Researcher: The target is a single-stranded DNA-binding protein from Chloroflexota. The site is mostly a face of strands, with neighbouring loops and a short stretch of helix. The binder is a 64-residue minibinder with two helices joined by a loop.

Target: MASLNKIMLIGNLGQDPELRYTPEGNPVANFSIAVTYRRRVNEEMQDETEWFNVSCFNRTAENVNQYLTKGQKVYVEGRFQSREYVGQDGNQRKSFEVVANDVKFLNTKSEAESMGSKSPTNTEETQSDNSQNQKDTGKEEDLPW

Starting binder: SIEEIENTMFEIEFLEEDIRAVEDAEDDPNFTRADKRRILRPMYAYLMFLRRRLRRLIIEYLNQ

Co-folded model of the target and the binder:
Amino acid sequence: MASLNKIMLIGNLGQDPELRYTPEGNPVANFSIAVTYRRRVNEEMQDETEWFNVSCFNRTAENVNQYLTKGQKVYVEGRFQSREYVGQDGNQRKSFEVVANDVKFLNTKSEAESMGSKSPTNTEETQSDNSQNQKDTGKEEDLPW
Amino acid sequence: SIEEIENTMFEIEFLEEDIRAVEDAEDDPNFTRADKRRILRPMYAYLMFLRRRLRRLIIEYLNQ
Repeated sequence: MASLNKIMLIGNLGQDPELRYTPEGNPVANFSIAVTYRRRVNEEMQDETEWFNVSCFNRTAENVNQYLTKGQKVYVEGRFQSREYVGQDGNQRKSFEVVANDVKFLNTKSEAESMGSKSPTNTEETQSDNSQNQKDTGKEEDLPW
Repeated sequence: SIEEIENTMFEIEFLEEDIRAVEDAEDDPNFTRADKRRILRPMYAYLMFLRRRLRRLIIEYLNQ
């Protein structure tokens, strides 16, 4: 067993997921996500994008393949690994790989509204948005590493 | 330095946008309120860390 290895990412899909199967017949979905941040380097503003290749399995793979399309915003959580490969130009390059344990779709209010007038309601919205408070204590954020 | 301050501010801005995306996502069977709490907790903690870092950087800059 490895030590602790966990990465959490929010980003947008680069292309529609691709569904494949392992030799044992288990479904695997692959997609890339773009994670963007902004930096000032030498007095110039630059938007930097990091690309991560995500693999997910089984039910998660089926859900991702069925519901995600290019450009959608997602939360991905899993294990990180970098791999080296030789690019088409012959240079050694790195790819960032994530084996996802969890993928959540981050539909916006605008997207939810355009996906539609739902049928007569479920009563899903009770007790919803108020249970998040203990993490605001800020303990452990001073950890030395 | 000014670059460190600005870069920390950008990181805060992007993190706040991501927090809003999680908070505002529609609930569904695959994204419950419990899932949101689990995901948001470390994001809020990191936001607090970045805000403290920003404050420290600003104080250091003003004292030079």

Modeller: The structures and binding effects here are all computed rather than measured, so they may be mistaken.

Researcher: The first step is E17T, D18F, R41N and R52S. Binder Asp18 touches target Ile10 and salt-bridges target Lys73, which Glu17 grazes. Neither arginine has a steady contact. Does this favour binding?

Modeller: It strongly disfavours predicted binding. Phe18 still reaches target Ile10, but losing the acids beside target Lys73 probably hurts. The starting design remains the incumbent, the best so far, on which each step builds.

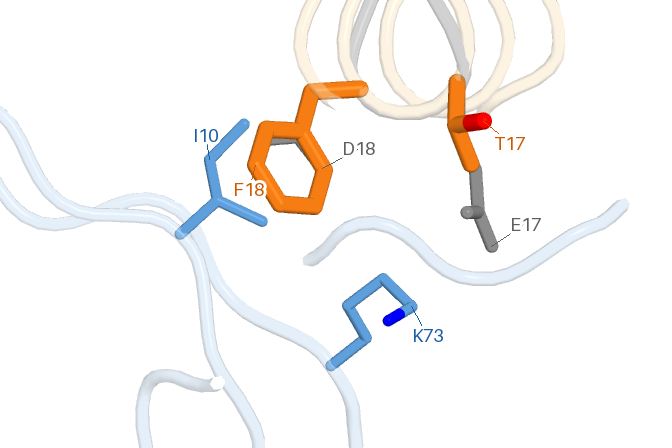
D18F and E17T near target Ile10 and Lys73, with old side chains gray, new ones orange and target residues blue. Only one of the repeated predictions is pictured each time, with dashes for its possible hydrogen bonds; the text goes by what most predictions agree on, which may be fewer bonds.

Researcher: Binder Glu3 lies against target Arg40 and hydrogen-bonds to the target's Asn42 backbone, while Ala21 touches target Lys73. Do E3D and A21V improve recognition?

Modeller: No, predicted recognition worsens greatly. Asp3 loses contact, Val21 adds target Leu106, and the binder shifts, breaking its Asp18 salt bridge. The extra bulk at 21 may displace the helix.

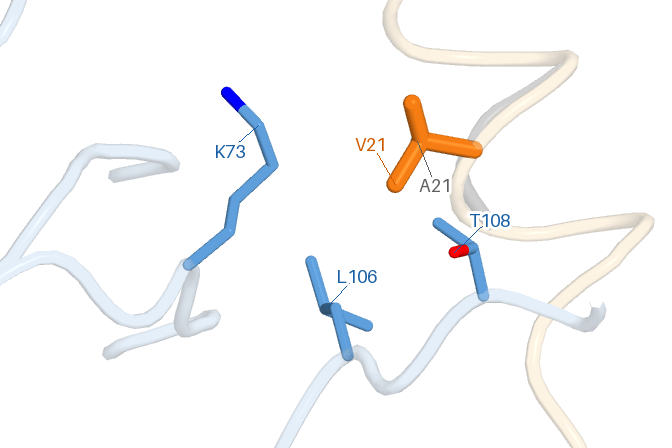
A21V near target Lys73, Leu106 and Thr108, with the old binder overlaid on the new pose.

Researcher: Binder Asn30's backbone bonds to target Lys104, and Phe31 rests on target Lys104 and Leu106. Arg37 and Arg52 lack steady contacts. Would N30S, F31E, R37S and R52N impair recognition?

Modeller: Yes, severely, in the prediction. The binder moves, and Ser30 bonds to target Asn63 instead. Glu31 trades hydrophobic packing for likely repulsion from target Asp102.

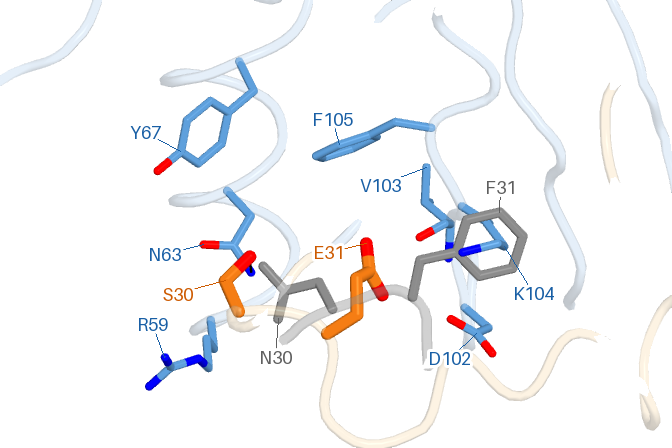
F31E and N30S near target Asn63, Asp102 and Lys104, with the old binder overlaid on the new pose.

Researcher: What about F31H, R33M, I39V and F49Y? Besides Phe31's contacts, binder Ile39 touches target Tyr75; the other two have no stable partner.

Modeller: They heavily disfavour predicted binding. No reliable pose emerges, so contacts cannot explain it.

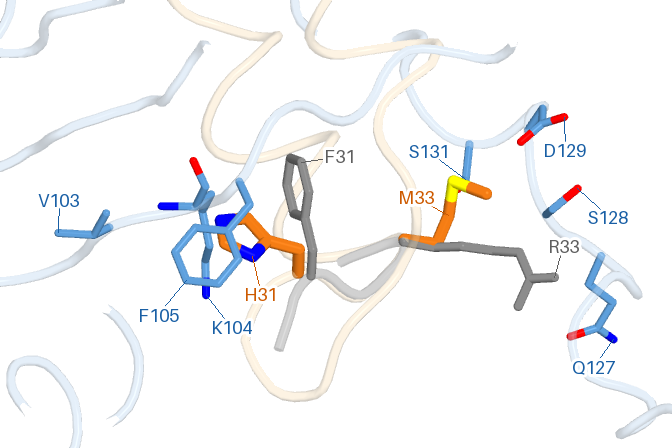
R33M and F31H, overlaid on the earlier pose, with target Val103, Lys104 and Phe105.

Researcher: Binder Glu6 salt-bridges target Arg40, Val22 touches target Leu106, Asn30 bonds to target Lys104, and Arg41 is free. Do E6I, V22R, N30D and R41Q improve recognition?

Modeller: No, it is predicted to be far worse, with no dependable pose. Arg22 may suit a hydrophobic neighbour poorly.

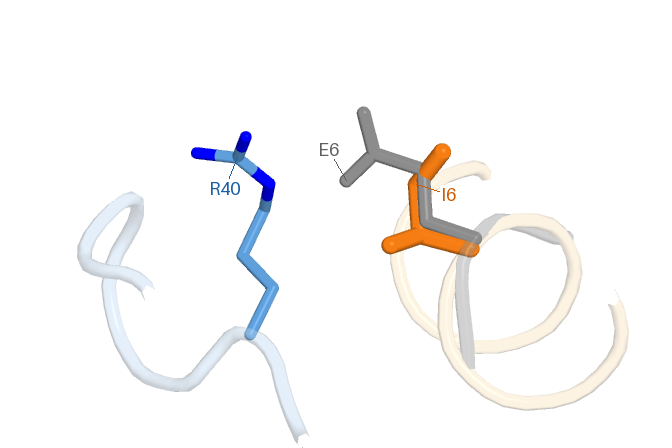
E6I beside target Arg40, overlaid on the earlier pose.

Researcher: V22M and F31Q replace two binder residues touching target Leu106. They would impair recognition: true?

Modeller: True, and the predicted loss is large. Met22 reaches target Tyr75, Lys104 and Leu106, but Gln31 only skims the surface. The binder shifts, and its Asn30 and Asp35 release target Lys104, suggesting that a polar residue at 31 anchors poorly.

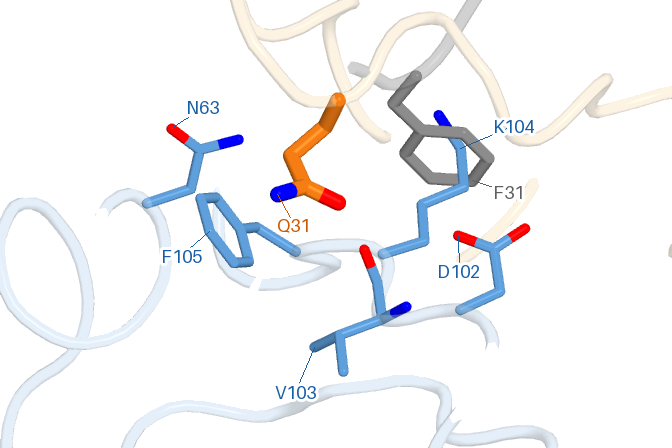
F31Q near target Asp102, Lys104 and Phe105, with the old binder overlaid on the new pose.

Researcher: Consider E3I, F10V, A25G and E26Y. Binder Glu3 meets target Arg40; Phe10 covers target Arg38, Arg39 and Met45; Ala25 touches target Leu106; and Glu26 touches target Ala112. Is binding favoured?

Modeller: It is predicted to be disfavoured. In a shifted pose, Val10 keeps only target Arg38, Gly25 loses contact, and Ile3 and Tyr26 merely brush the target. Thinner packing is the likely cost.

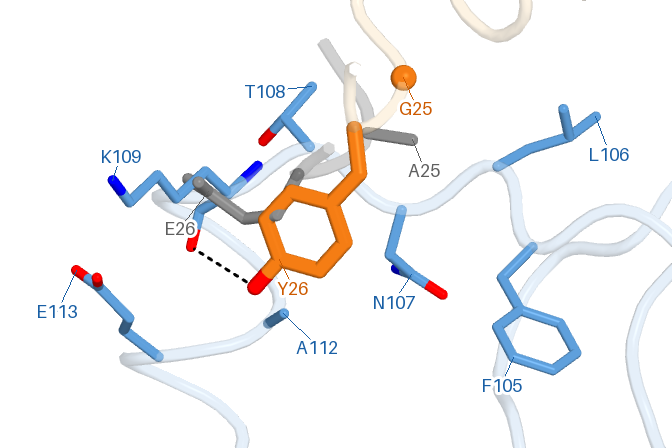
E26Y and A25G near target Leu106, Lys109 and Glu113.

Researcher: Do E3L, E17P, D18E and A25L improve recognition? The old residues meet target Arg40, Lys73, Ile10 and Leu106.

Modeller: No, predicted recognition falls sharply, and the pose is uncertain. Proline lacks the backbone hydrogen a helix needs, so Pro17 may disrupt the first helix.

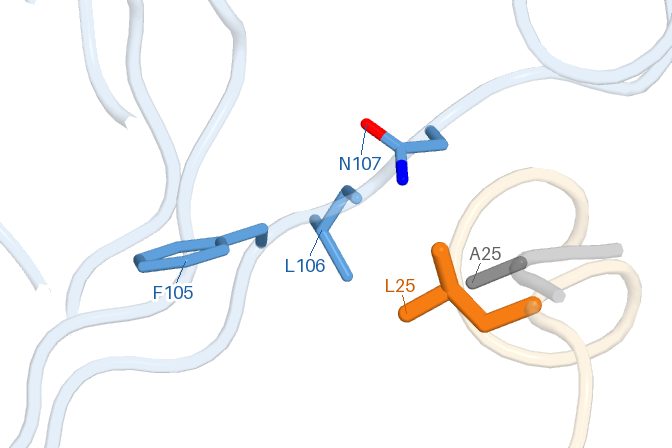
A25L near target Phe105, Leu106 and Asn107, overlaid on the earlier pose.

Researcher: E6Y and E26P replace the binder glutamates against target Arg40 and Ala112. Would they impair recognition?

Modeller: No, predicted recognition improves, and this becomes the incumbent. The pose shifts, Tyr6 lies on target Arg40, Pro26 meets target Thr108, and binder Glu3 bonds to the target's Glu43 backbone. Aromatic rings pair well with arginine, and proline may steady the loop, but their contributions cannot be separated.

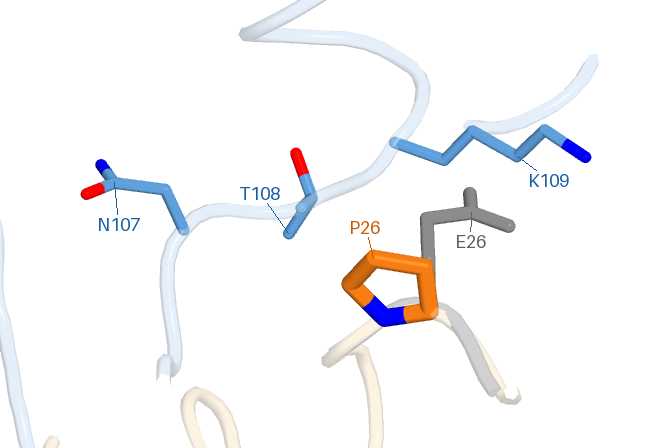
E26P near target Asn107, Thr108 and Lys109, with the old binder overlaid on the new pose.

Researcher: How do Y6K, F10Y, N30H and I39M affect binding? These positions contact the target's Arg38 to Arg40 stretch, Met45, Lys104 and Tyr75.

Modeller: They strongly disfavour it in the model, leaving no trustworthy pose. Lys6 could repel target Arg40.

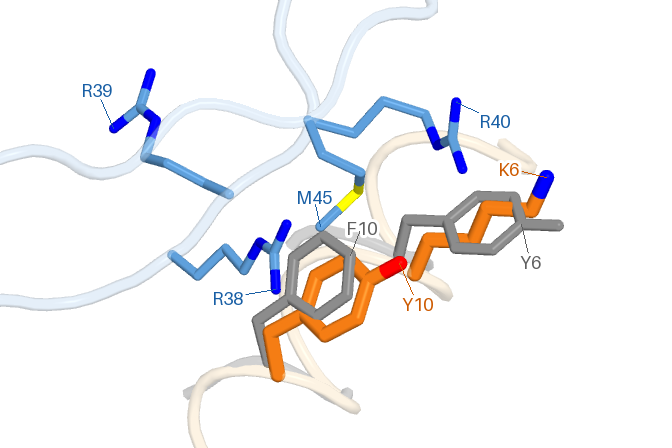
F10Y and Y6K near target Arg38, Arg39, Arg40 and Met45.

Researcher: Binder Glu3 now salt-bridges target Arg40, Phe31 rests on target Lys104 and Leu106, and Asp27 and Asp28 lack steady contacts. Do E3D, D27V, D28M and F31L improve recognition?

Modeller: Yes, predicted recognition improves, and all four carry forward. Asp3 keeps the bridge and bonds to the target's Asn42 backbone, so its earlier detachment evidently depended on context. Leu31 stays on target Lys104, Met28 grazes the target and Val27 is free. With the pose shifted, binder Asn30 gains a bond to the target's Val103 backbone. A better-seated loop may explain the gain.

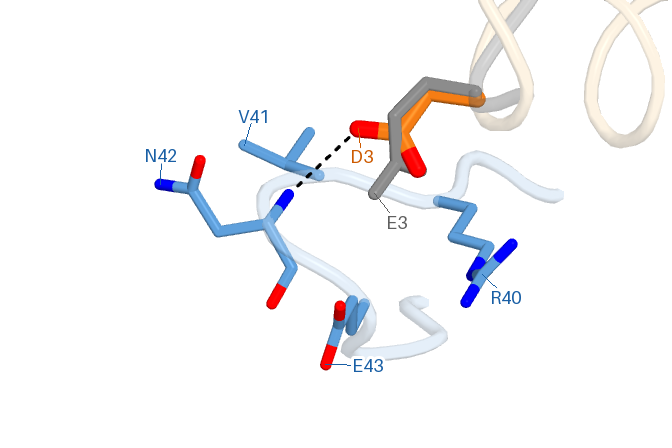
E3D near target Arg40, Asn42 and Glu43, with the old binder overlaid on the new pose.

Researcher: Binder Phe14 covers target Tyr37 and Arg38, and Asn30 hydrogen-bonds along target Val103 to Phe105. F14I and N30A would impair recognition: true?

Modeller: True, as predicted. Ile14 keeps only target Tyr37, and Ala30 only touches target Phe105. Both losses plausibly matter, since alanine has no amide side chain to bond with the strand.

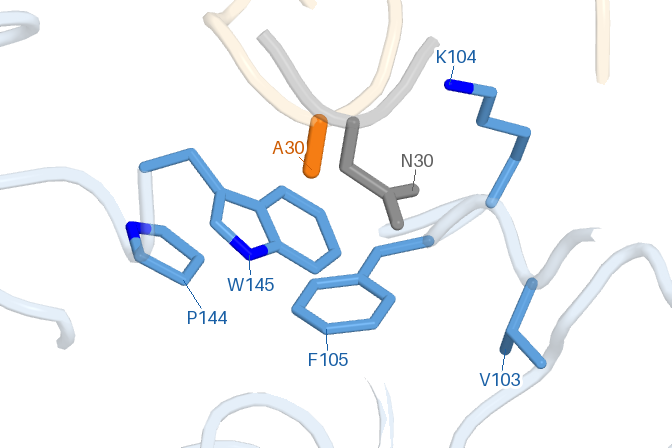
N30A near target Val103, Lys104 and Phe105.

Researcher: D3E and Y6F alter two binder residues on target Arg40. Do they favour or disfavour binding?

Modeller: Neither, in the prediction, so the incumbent stays. Glu3 keeps the salt bridge and Phe6 the packing, suggesting that the tyrosine hydroxyl is dispensable.

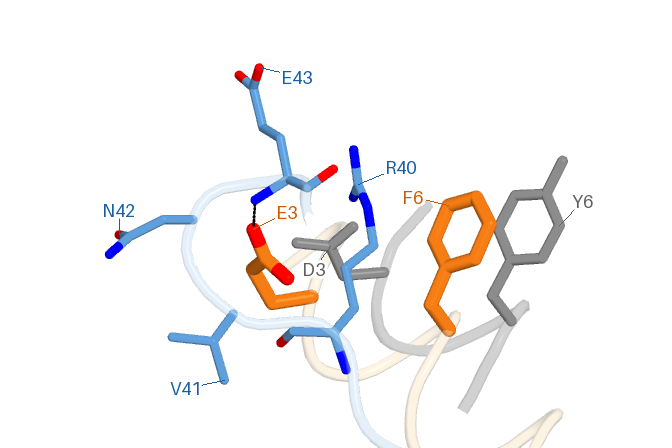
D3E and Y6F near target Arg40, Asn42 and Glu43.

Researcher: Do V27P, R33E, Y44N and M48R improve recognition? None of the old residues holds the target steadily.

Modeller: No, predicted recognition worsens. The replacements make no steady contact either, yet binder Pro26 leaves target Thr108 and Asn30 loses its bond to target Phe105. A second proline might distort the loop.

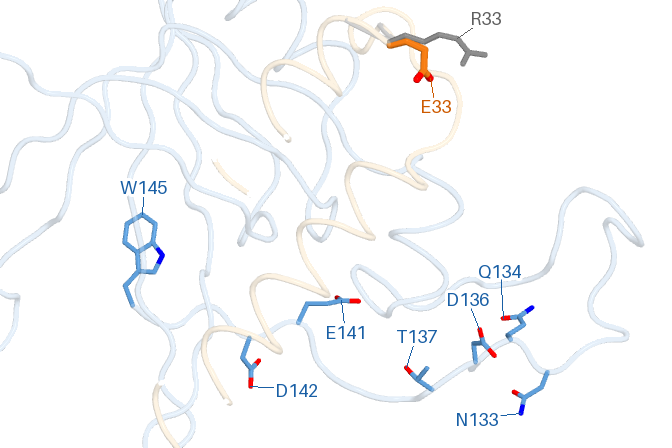
R33E with target Asn133, Asp136 and Glu141.

Researcher: Binder Leu31 sits on target Lys104, and Ile39 on target Tyr75. Would L31Y and I39F impair recognition?

Modeller: Yes, the predicted drop is steep. Tyr31 moves to target Leu106, Phe39 spreads onto target Lys104, and binder Asn30 loses its bond to target Val103. The two rings may crowd this patch.

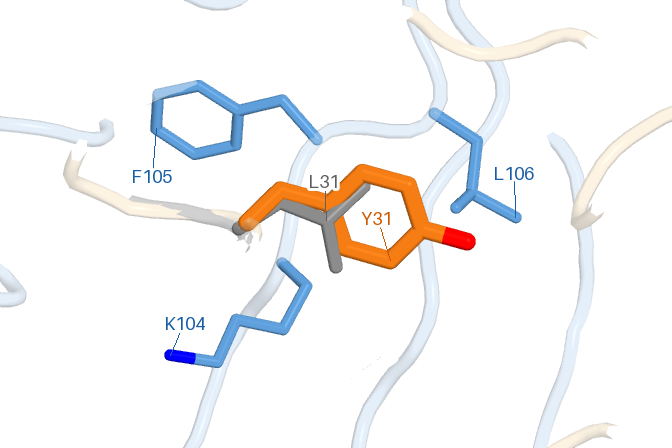
L31Y near target Lys104, Phe105 and Leu106.

Researcher: E4D, D24E, R33E and Y46L change binder residues without steady contacts. Is binding favoured?

Modeller: Predicted binding is about the same, and the incumbent stands. The replacements also stay off the interface. R33E is tolerated here, so it probably does not explain the earlier loss by itself.

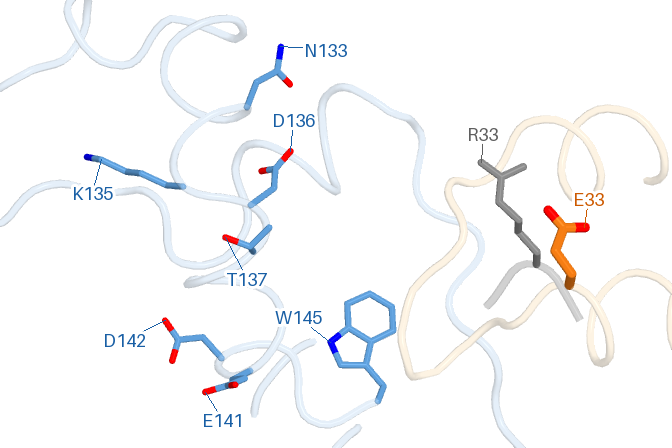
R33E with target Lys135, Asp136 and Glu141.

Researcher: Binder Arg38 salt-bridges target Glu77 and Asp102, and Ile39 touches target Tyr75. Do R38W and I39R improve recognition?

Modeller: No, it is predicted to be much worse, without a credible pose. Tryptophan cannot form those bridges, a likely contributor.

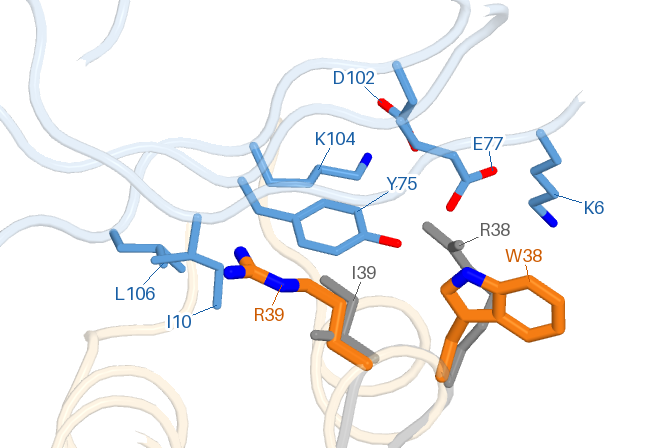
R38W and I39R near target Tyr75, Glu77 and Asp102, overlaid on the earlier pose.

Researcher: Take F10Y, V27I, D35E and R38S. Binder Phe10 covers target Arg38, Arg39 and Met45, Val27 is free, Asp35 pairs with target Lys104, and Arg38 bridges the target's acids. Is recognition impaired?

Modeller: Yes, greatly, by prediction. Tyr10 loses target Arg39, Ser38 loses contact, and binder Asn30's side-chain bonds disappear. Glu35 keeps its bridge but nears target Asp102, so the charges probably match less well.

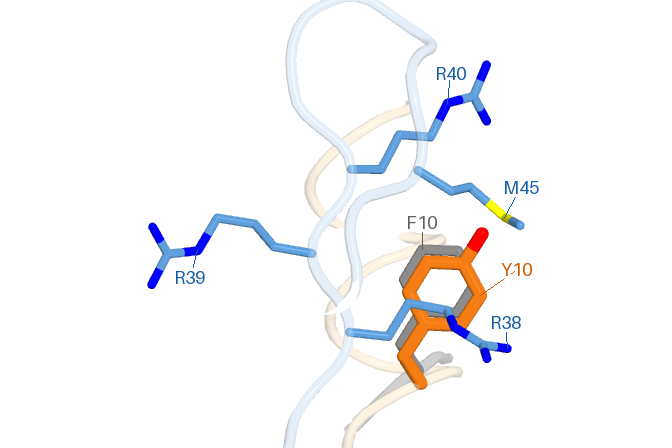
F10Y near target Arg38, Arg39 and Met45.

Researcher: Binder Tyr6 lies on target Arg40, and Pro26 on target Thr108, Lys109 and Ala112. Do Y6M and P26S favour binding?

Modeller: They are predicted to disfavour it. Met6 still touches target Arg40, while Ser26 swaps packing for hydrogen bonds to the target's Asn107 and Lys109 backbone. These apparently do not make up for the lost rings.

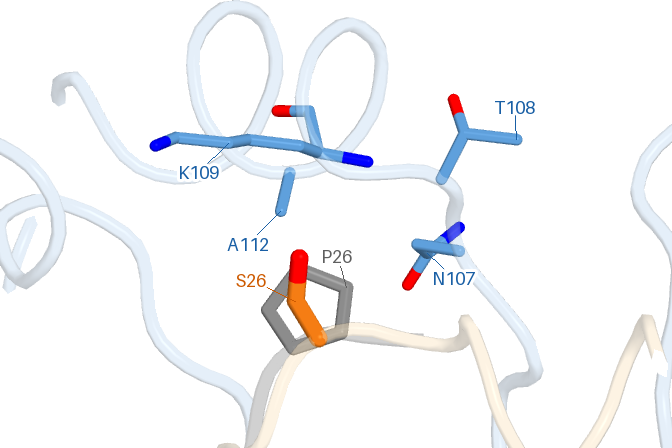
P26S near target Asn107, Thr108, Lys109 and Ala112.

Researcher: Which design is best overall?

Modeller: The incumbent carrying E3D, E6Y, E26P, D27V, D28M and F31L. Its modelled interface is confident, and its predicted binding is far better than the starting design's.

Final binder: SIDEIYNTMFEIEFLEEDIRAVEDAPVMPNLTRADKRRILRPMYAYLMFLRRRLRRLIIEYLNQ

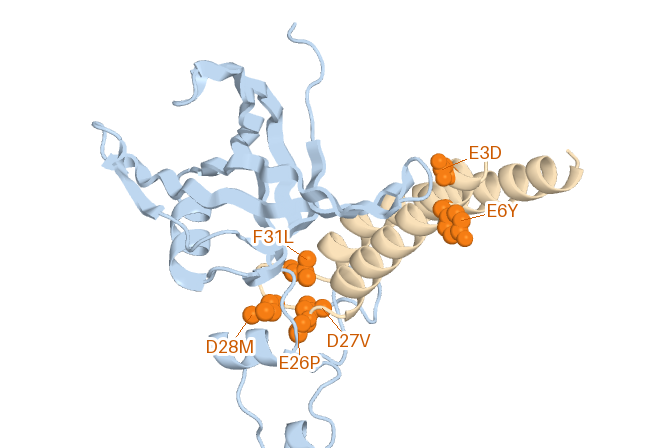
The final complex, with the target pale blue, the binder pale orange and side chains that differ from the start as orange spheres.

Researcher: What does this target want from a binder?

Modeller: Mutations came in groups, so preferences at single positions are inferences. On the first helix, the predictions favour an acid at 3 and an aromatic at 6 against target Arg40, phenylalanines at 10 and 14 over target Tyr37 to Arg39, and Asp18 opposite target Lys73. They favour compact Val22 and Ala25 by target Leu106, then a loop with Pro26, hydrogen-bonding Asn30 and hydrophobic Leu31. On the second helix, they favour Asp35 for target Lys104, Arg38 for target Glu77 and Asp102, and Ile39 on target Tyr75. They argue against polar residues at 31, smaller side chains at 10 and 14, proline within the first helix, and giving up the charge at 18 or 38.